How does a small protein hold on to a surface that mixes exposed backbone, oily side chains and charges? Each polar group it buries gives up water and needs a new partner, while each nonpolar group needs a neighbour of suitable shape. Our target is alpha-L-fucosidase 2 from Sphingomonas, possibly just one domain of it, and our binder is a 75-residue minibinder.

Target sequence: MFDSHPSFQIDGNFGGTAGITEMLVLNRGELVDLLPALPAAWPNGSITGVRLRGGAEIDMIWRDGKLYSLQLRSVVGGSWILRHQQKEWRVTLSPISIYRF

Starting binder: QEFTEITVRYYANGGYAVYEDGEFVERYVKDEDGNFIYAPDYVDTTPSTASLYTLTLEFDDDLEPVSYEAEAENQ

The two are predicted to dock like this:
């Protein structure tokens, strides 16, 4: 078994930590930073099932170190600002409004 | 530098698993106190979460959305 990804240690035992999420998806309020600290060793990958504030769930695929696609799922809808590098996208999911770019 | 494809799957308890080219690397669960516990043998039995609205976005090499689909559906 090889551990080839960066780990952040909370208490220093066993080396297991929860830092990987903050490298890939960082959500505070309505802001969702996508790939804010993507390691250069992971040019291609995906993350699934990340829970956001407001009751949404996001899956994301990246390729060549850049955002490739994402899927946002919600039961009640909501609004988020997706950010990647120097770009932002406001996304709204509701019964009347679907999305805006 | 070329490395493997990384896949990360999150669980409802807030834990997650990491795979490299489909091969298991590590898995953690989150306990009642919010601590991450290494749990390589954890089996996820959480039912799928229902969703009503789904938005899928795809991006080109300039990070412009070039495809989007929105769906409203019930489980």

All the structures and outcomes here come from computation, and none from experiment. At the start, the binder's first strand pairs with the target's backbone from Asn44 to Thr48, and its fifth strand pairs from Tyr68 to Ser74. Each round edits the best binder so far, which we call the parent sequence.

Round 1 is Y53E, in the fifth strand. Tyr53 makes a backbone hydrogen bond with the target's Ser74 and lies against Val75, Val76, Gly77, Leu93, Ser94 and Pro95. Would ordering Y53E give us a better binder?

Prediction: No, an equivalent one, so the parent sequence stays. Glutamate keeps the backbone bond and still reaches the target's Leu93 and Ser94. The ring's wider coverage seems dispensable in this pose.

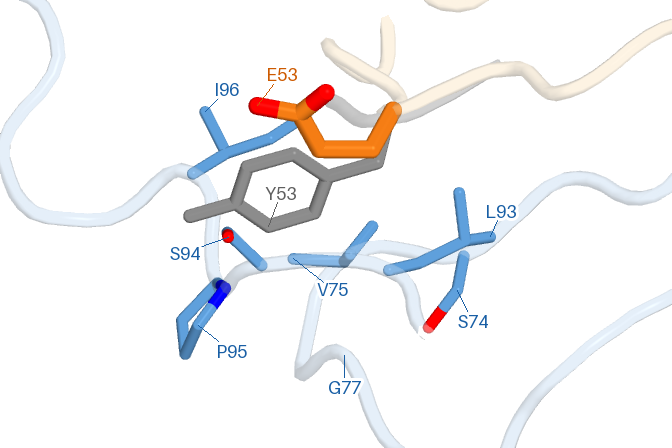
Y53E near the target's Ser74, Leu93 and Pro95, with the old side chain gray, the new one orange and the target's residues blue. Dashes in these pictures mark polar contacts in a single prediction; the discussion ignores those that don't recur across predictions.

Round 2 is I6Y, in the first strand. Ile6 rests against the target's Trp42 and bonds to the backbone of Asn44 and Ser46. Does I6Y undermine what the parent sequence does well?

Prediction: Yes, it undermines it, and the edit is dropped. Tyrosine keeps the same partners, but the binder's Phe3 loses the target's Ala41. The bulkier ring may unsettle this end of the strand.

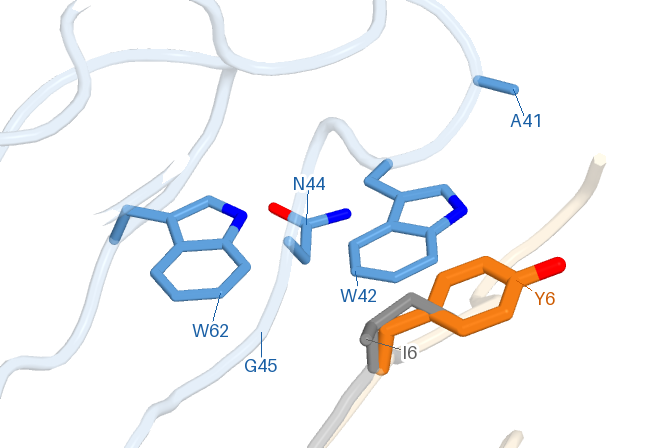
I6Y beside the target's Ala41, Trp42 and Asn44.

Round 3 combines V25M and L55E. Val25, in the third strand, has no lasting target contact. Leu55, in the fifth, bonds to the backbone of the target's Leu72 and touches Val91 and Tyr99. Does the pair loosen the binder's hold?

Prediction: No, the hold is about the same, and neither edit is kept. Met25 makes no lasting contact either. Glu55 loses the target's Tyr99 but retains Val91 and the backbone bond, which may be what matters most.

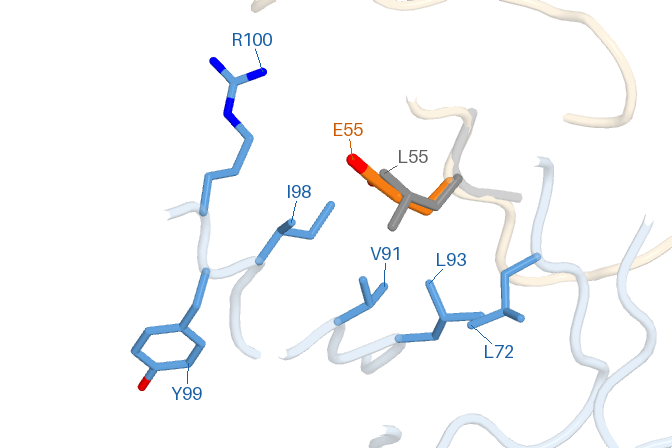
L55E near the target's Leu72, Val91 and Tyr99.

Round 4 is Y10F, in the first strand. Tyr10 hydrogen-bonds to the target's Thr21, pairs with the Thr48 backbone and touches Ile47, Gly49 and Val50. What does Y10F do to recognition?

Prediction: Recognition improves, and this becomes the parent sequence. Phenylalanine gives up the bond to the target's Thr21 but nestles among Ile20, Thr21, Ile47 and Val50, with the backbone pairing intact. This largely nonpolar patch probably prefers a ring with no hydroxyl to strip of water.

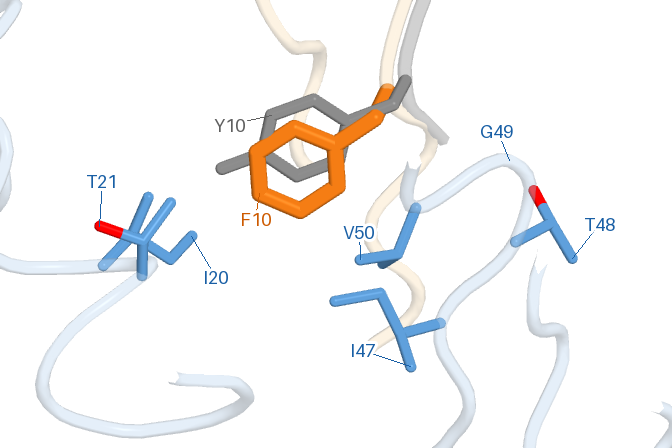
Y10F among the target's Ile20, Thr21, Ile47 and Val50.

Round 5 is E5K. Glu5, in the first strand, forms a salt bridge with the target's Arg63. Would E5K hurt the binder's grip?

Prediction: Yes, binding is expected to weaken greatly, and the edit is discarded. The variant has no reliable placement on the target. The likely cause is that attraction to the target's Arg63 turns into repulsion.

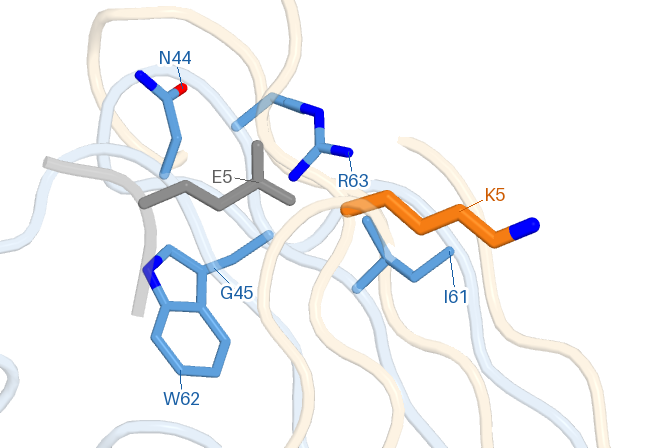
E5K, overlaid on the parent sequence's pose, near the target's Trp62 and Arg63.

Round 6 joins F3Y and E5R in the first strand. Phe3 touches the target's Ala41 and Pro43, while Glu5 pairs with Arg63. Would ordering both edits give us a better binder?

Prediction: No, a far worse one, so neither is kept. The model cannot place it with confidence. A positive charge facing the target's Arg63 would fit the previous result, but we cannot separate the effects of the two edits.

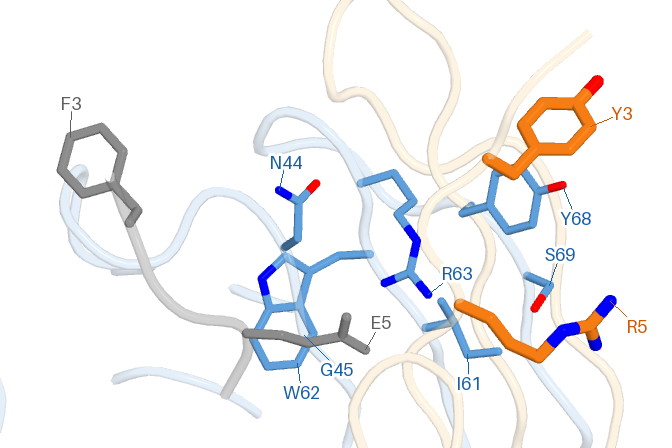
F3Y and E5R, overlaid on the parent sequence's pose, near the target's Asn44, Arg63 and Tyr68.

Round 7 is F36Y, in the fourth strand. Phe36 leans on the target's Gly16 and Thr17. Does F36Y undercut the parent sequence?

Prediction: No, it keeps pace, without replacing it. Tyrosine holds no lasting contact with the target, suggesting that the original touch contributes little.

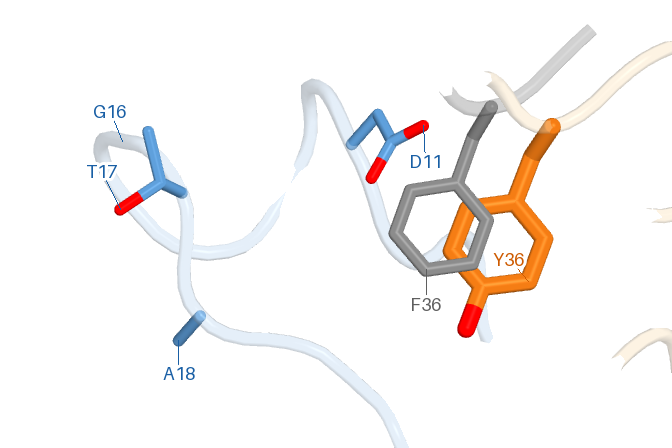
F36Y near the target's Gly16 and Thr17.

Round 8 is E20D. Glu20, in the second strand, has no persistent partner on the target. Does E20D reduce the hold?

Prediction: No, the hold is essentially unaffected, and the parent sequence stands. Aspartate keeps the charge on a shorter arm and finds no partner either, so length seems unimportant here.

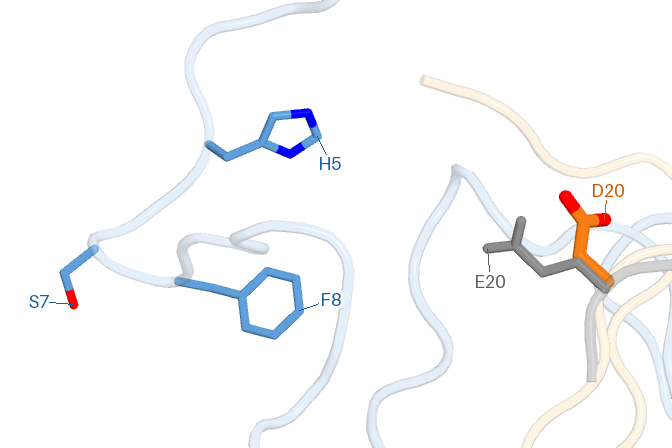
E20D with the target's His5, Ser7 and Phe8.

Round 9 is A12G. Ala12 sits in a loop and only grazes the target's Arg51. How does A12G affect recognition?

Prediction: Recognition looks essentially the same, and alanine stays. Glycine brushes the same arginine, so the missing methyl group probably does little at the interface.

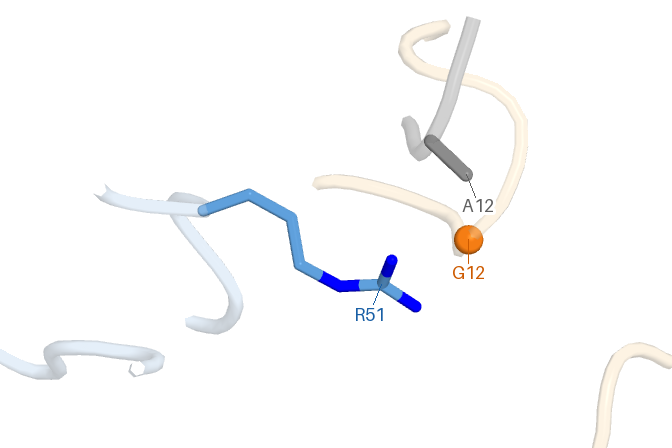
A12G near the target's Arg51.

Round 10 combines E5K and E64A. Glu5 forms its salt bridge with the target's Arg63, and Glu64, in a loop, forms one with Lys87. Would this variant hurt the grip?

Prediction: Yes, the modelled binding is much weaker, and both edits are dropped. No dependable pose emerges. Since E5K does that alone, we learn little about E64A.

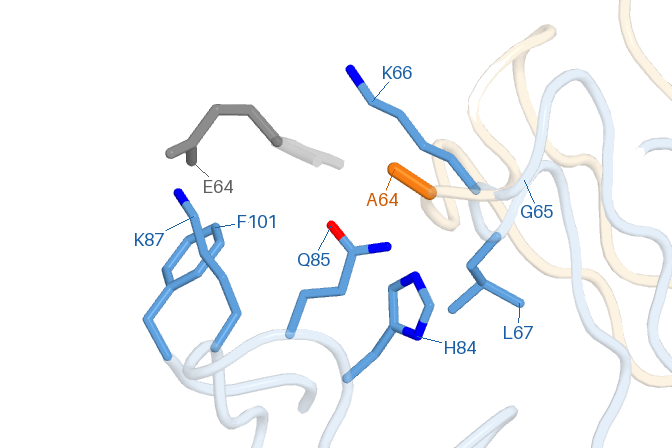
E64A, overlaid on the parent sequence's pose, near the target's Lys66, His84 and Lys87.

Round 11 is E26V, in the third strand. Glu26 lies against the target's Phe14. Would ordering E26V get us a better binder?

Prediction: No, a comparable one, which is not kept. Valine has no sustained target contact, and small gains and losses appear elsewhere. The contact with the target's Phe14 looks peripheral.

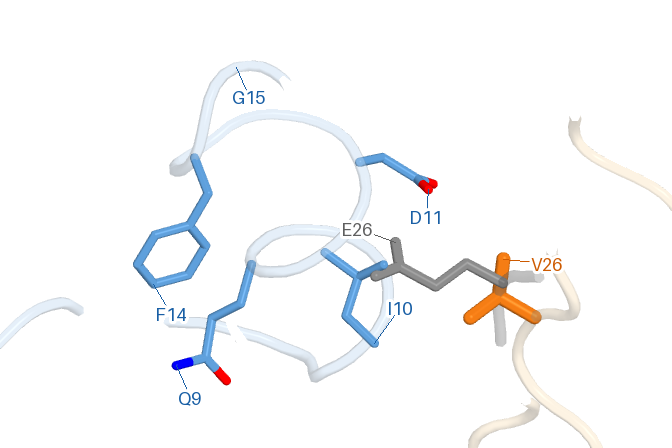
E26V near the target's Asp11 and Phe14.

Round 12 is S51N. Ser51, in the fifth strand, touches the target's Arg73. Does S51N undermine the existing fit?

Prediction: No, it stays level, and the parent sequence is unchanged. Asparagine reaches the target's Ser74 as well as Arg73 but adds no hydrogen bond, which may be why it brings no gain.

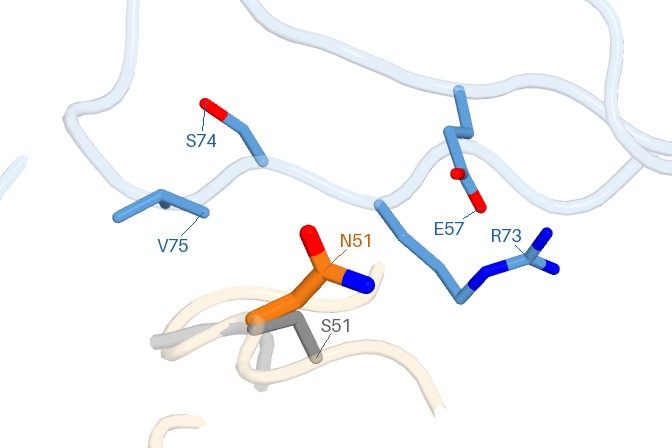
S51N beside the target's Arg73 and Ser74.

Round 13 is L52F, also in the fifth strand. Leu52 bonds to the backbone of the target's Ser74 and rests against Val75. Does L52F weaken the hold?

Prediction: No, the hold is much the same, and leucine stays. Phenylalanine makes the same contacts, so its extra nonpolar bulk apparently finds nothing more to cover.

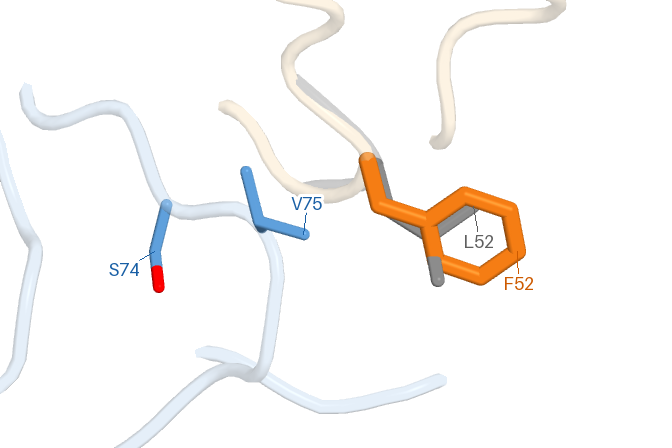
L52F beside the target's Ser74 and Val75.

Round 14 brings L52K and F59M together in the fifth strand. Leu52 meets the target's Ser74 and Val75. Phe59 pairs with the target's Tyr68 backbone and touches Leu67, Tyr68, Ser69, Leu70 and Trp89. What do these edits do to recognition?

Prediction: Recognition improves, and both enter the parent sequence. Lys52 now lies along the target's Arg73, while Met59 keeps the backbone bond and contacts Leu67 and Trp89.

The pose also shifts. The binder's first strand leaves the target's Ala41, Trp42 and Pro43. Its Glu2 now bonds to the backbone of the target's Gln86 and Glu88, and its Phe3 meets Arg90. This new strand pairing may explain the gain, though this round cannot credit either edit alone.

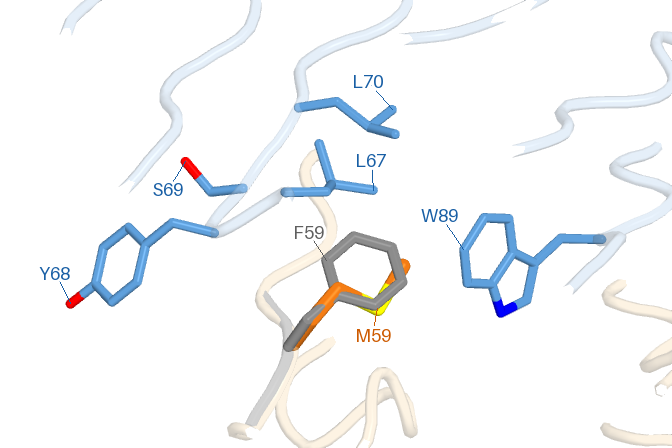
F59M among the target's Leu67, Tyr68 and Trp89.

Round 15 is K52L, which restores leucine while keeping Met59. Lys52 touches the target's Arg73. Would K52L hurt the grip?

Prediction: Yes, the computed binding weakens sharply, so lysine stays. Leucine regains the target's Ser74 and Val75, and the first strand swings back toward Ala41, Pro43 and Arg63, abandoning its new pairing. With Met59 present, lysine seems to matter by favoring the new pose, although its own contact does not explain how.

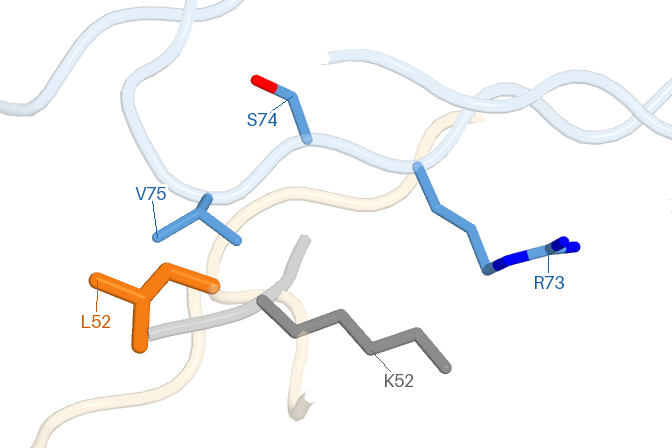
K52L beside the target's Arg73, Ser74 and Val75.

Round 16 is R9Y, in the first strand. Arg9 touches the target's Ser97. Would ordering R9Y give us a better binder?

Prediction: Yes, a better one, and it becomes the parent sequence. Tyrosine spreads across the target's Ser94, Ser97 and Ile98. A broad, uncharged ring plausibly covers this partly polar, partly oily surface better than arginine does.

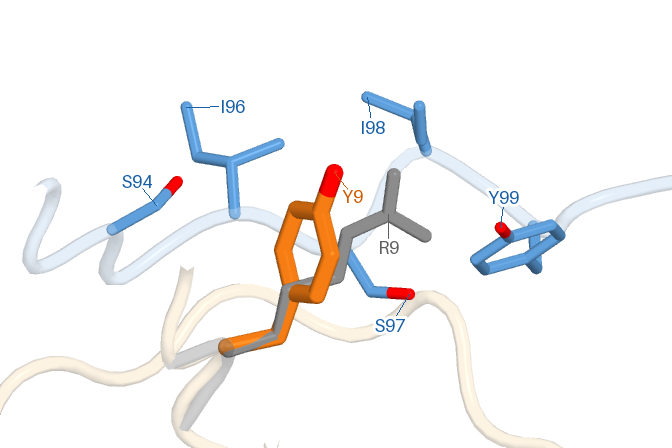
R9Y near the target's Ser94, Ser97 and Ile98.

Round 17 is T4I, in the first strand. Thr4 bonds to the backbone of the target's Glu88 and Arg90 and sits against Trp89. Does T4I undermine the parent sequence?

Prediction: Yes, severely, and threonine stays. The variant has no trustworthy pose. Isoleucine could make the same backbone bonds, so the contacts leave the cause open, though its greater bulk or lack of a hydroxyl may disturb the pairing.

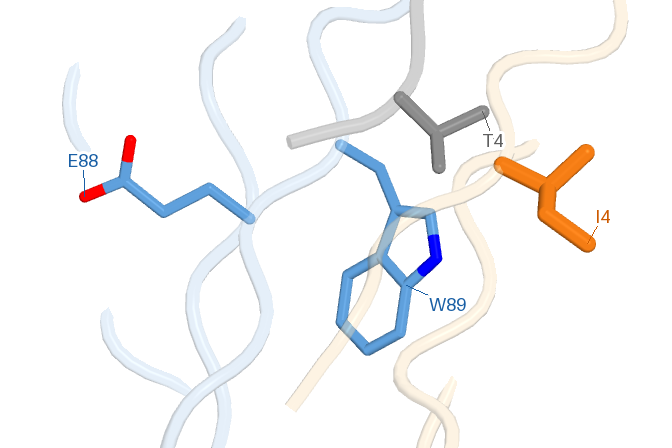
T4I, overlaid on the parent sequence's pose, beside the target's Glu88 and Trp89.

Round 18 is L63Q, in a loop. Leu63 lies among the target's Lys66, Leu67, His84, Gln85 and Lys87. Does L63Q reduce the hold?

Prediction: No, the hold is about equal, and the edit is not kept. Glutamine touches less of the target but hydrogen-bonds to His84 and the Leu67 backbone, perhaps making up for the lost packing.

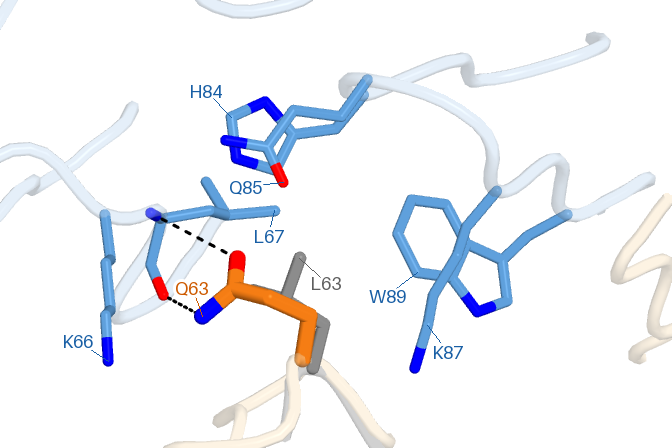
L63Q among the target's Leu67, His84 and Lys87.

The best design is therefore the one from round 16, carrying R9Y, Y10F, L52K and F59M. It is predicted to be far better than the start, with a confidently modelled interface.

Final binder: QEFTEITVYFYANGGYAVYEDGEFVERYVKDEDGNFIYAPDYVDTTPSTASKYTLTLEMDDDLEPVSYEAEAENQ

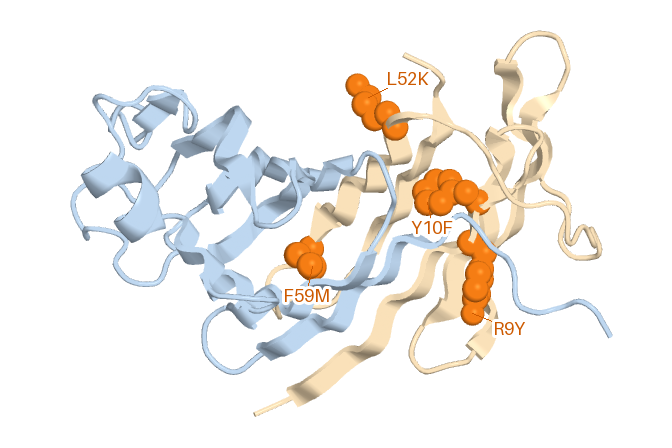
The whole final complex, with the target pale blue, the binder pale orange and the side chains that differ from the start as orange spheres.

So what does this target want? The predictions favor backbone pairing along two edges, with the binder's first strand following the target from Gln86 to Ser94 and its fifth strand following Tyr68 to Ser74.

On the first strand, they favor small, polar Thr4 beside the target's Trp89 and aromatic Tyr9 over Ser94, Ser97 and Ile98. Nonpolar Ile6 and Phe10, compared with alternatives only in the earlier pose, end up against the target's Trp89 and Val91, and Leu93, respectively. On the fifth strand, they favor Lys52 together with flexible, nonpolar Met59. In the following loop, the binder's position 63 accepts leucine or glutamine, and its Glu64 pairs with the target's Lys87.

The predictions argue against isoleucine at binder position 4 and against leucine at 52 alongside Met59. In the earlier pose, they also disfavor tyrosine at 6 and, strongly, a positive charge at 5, facing the target's Arg63.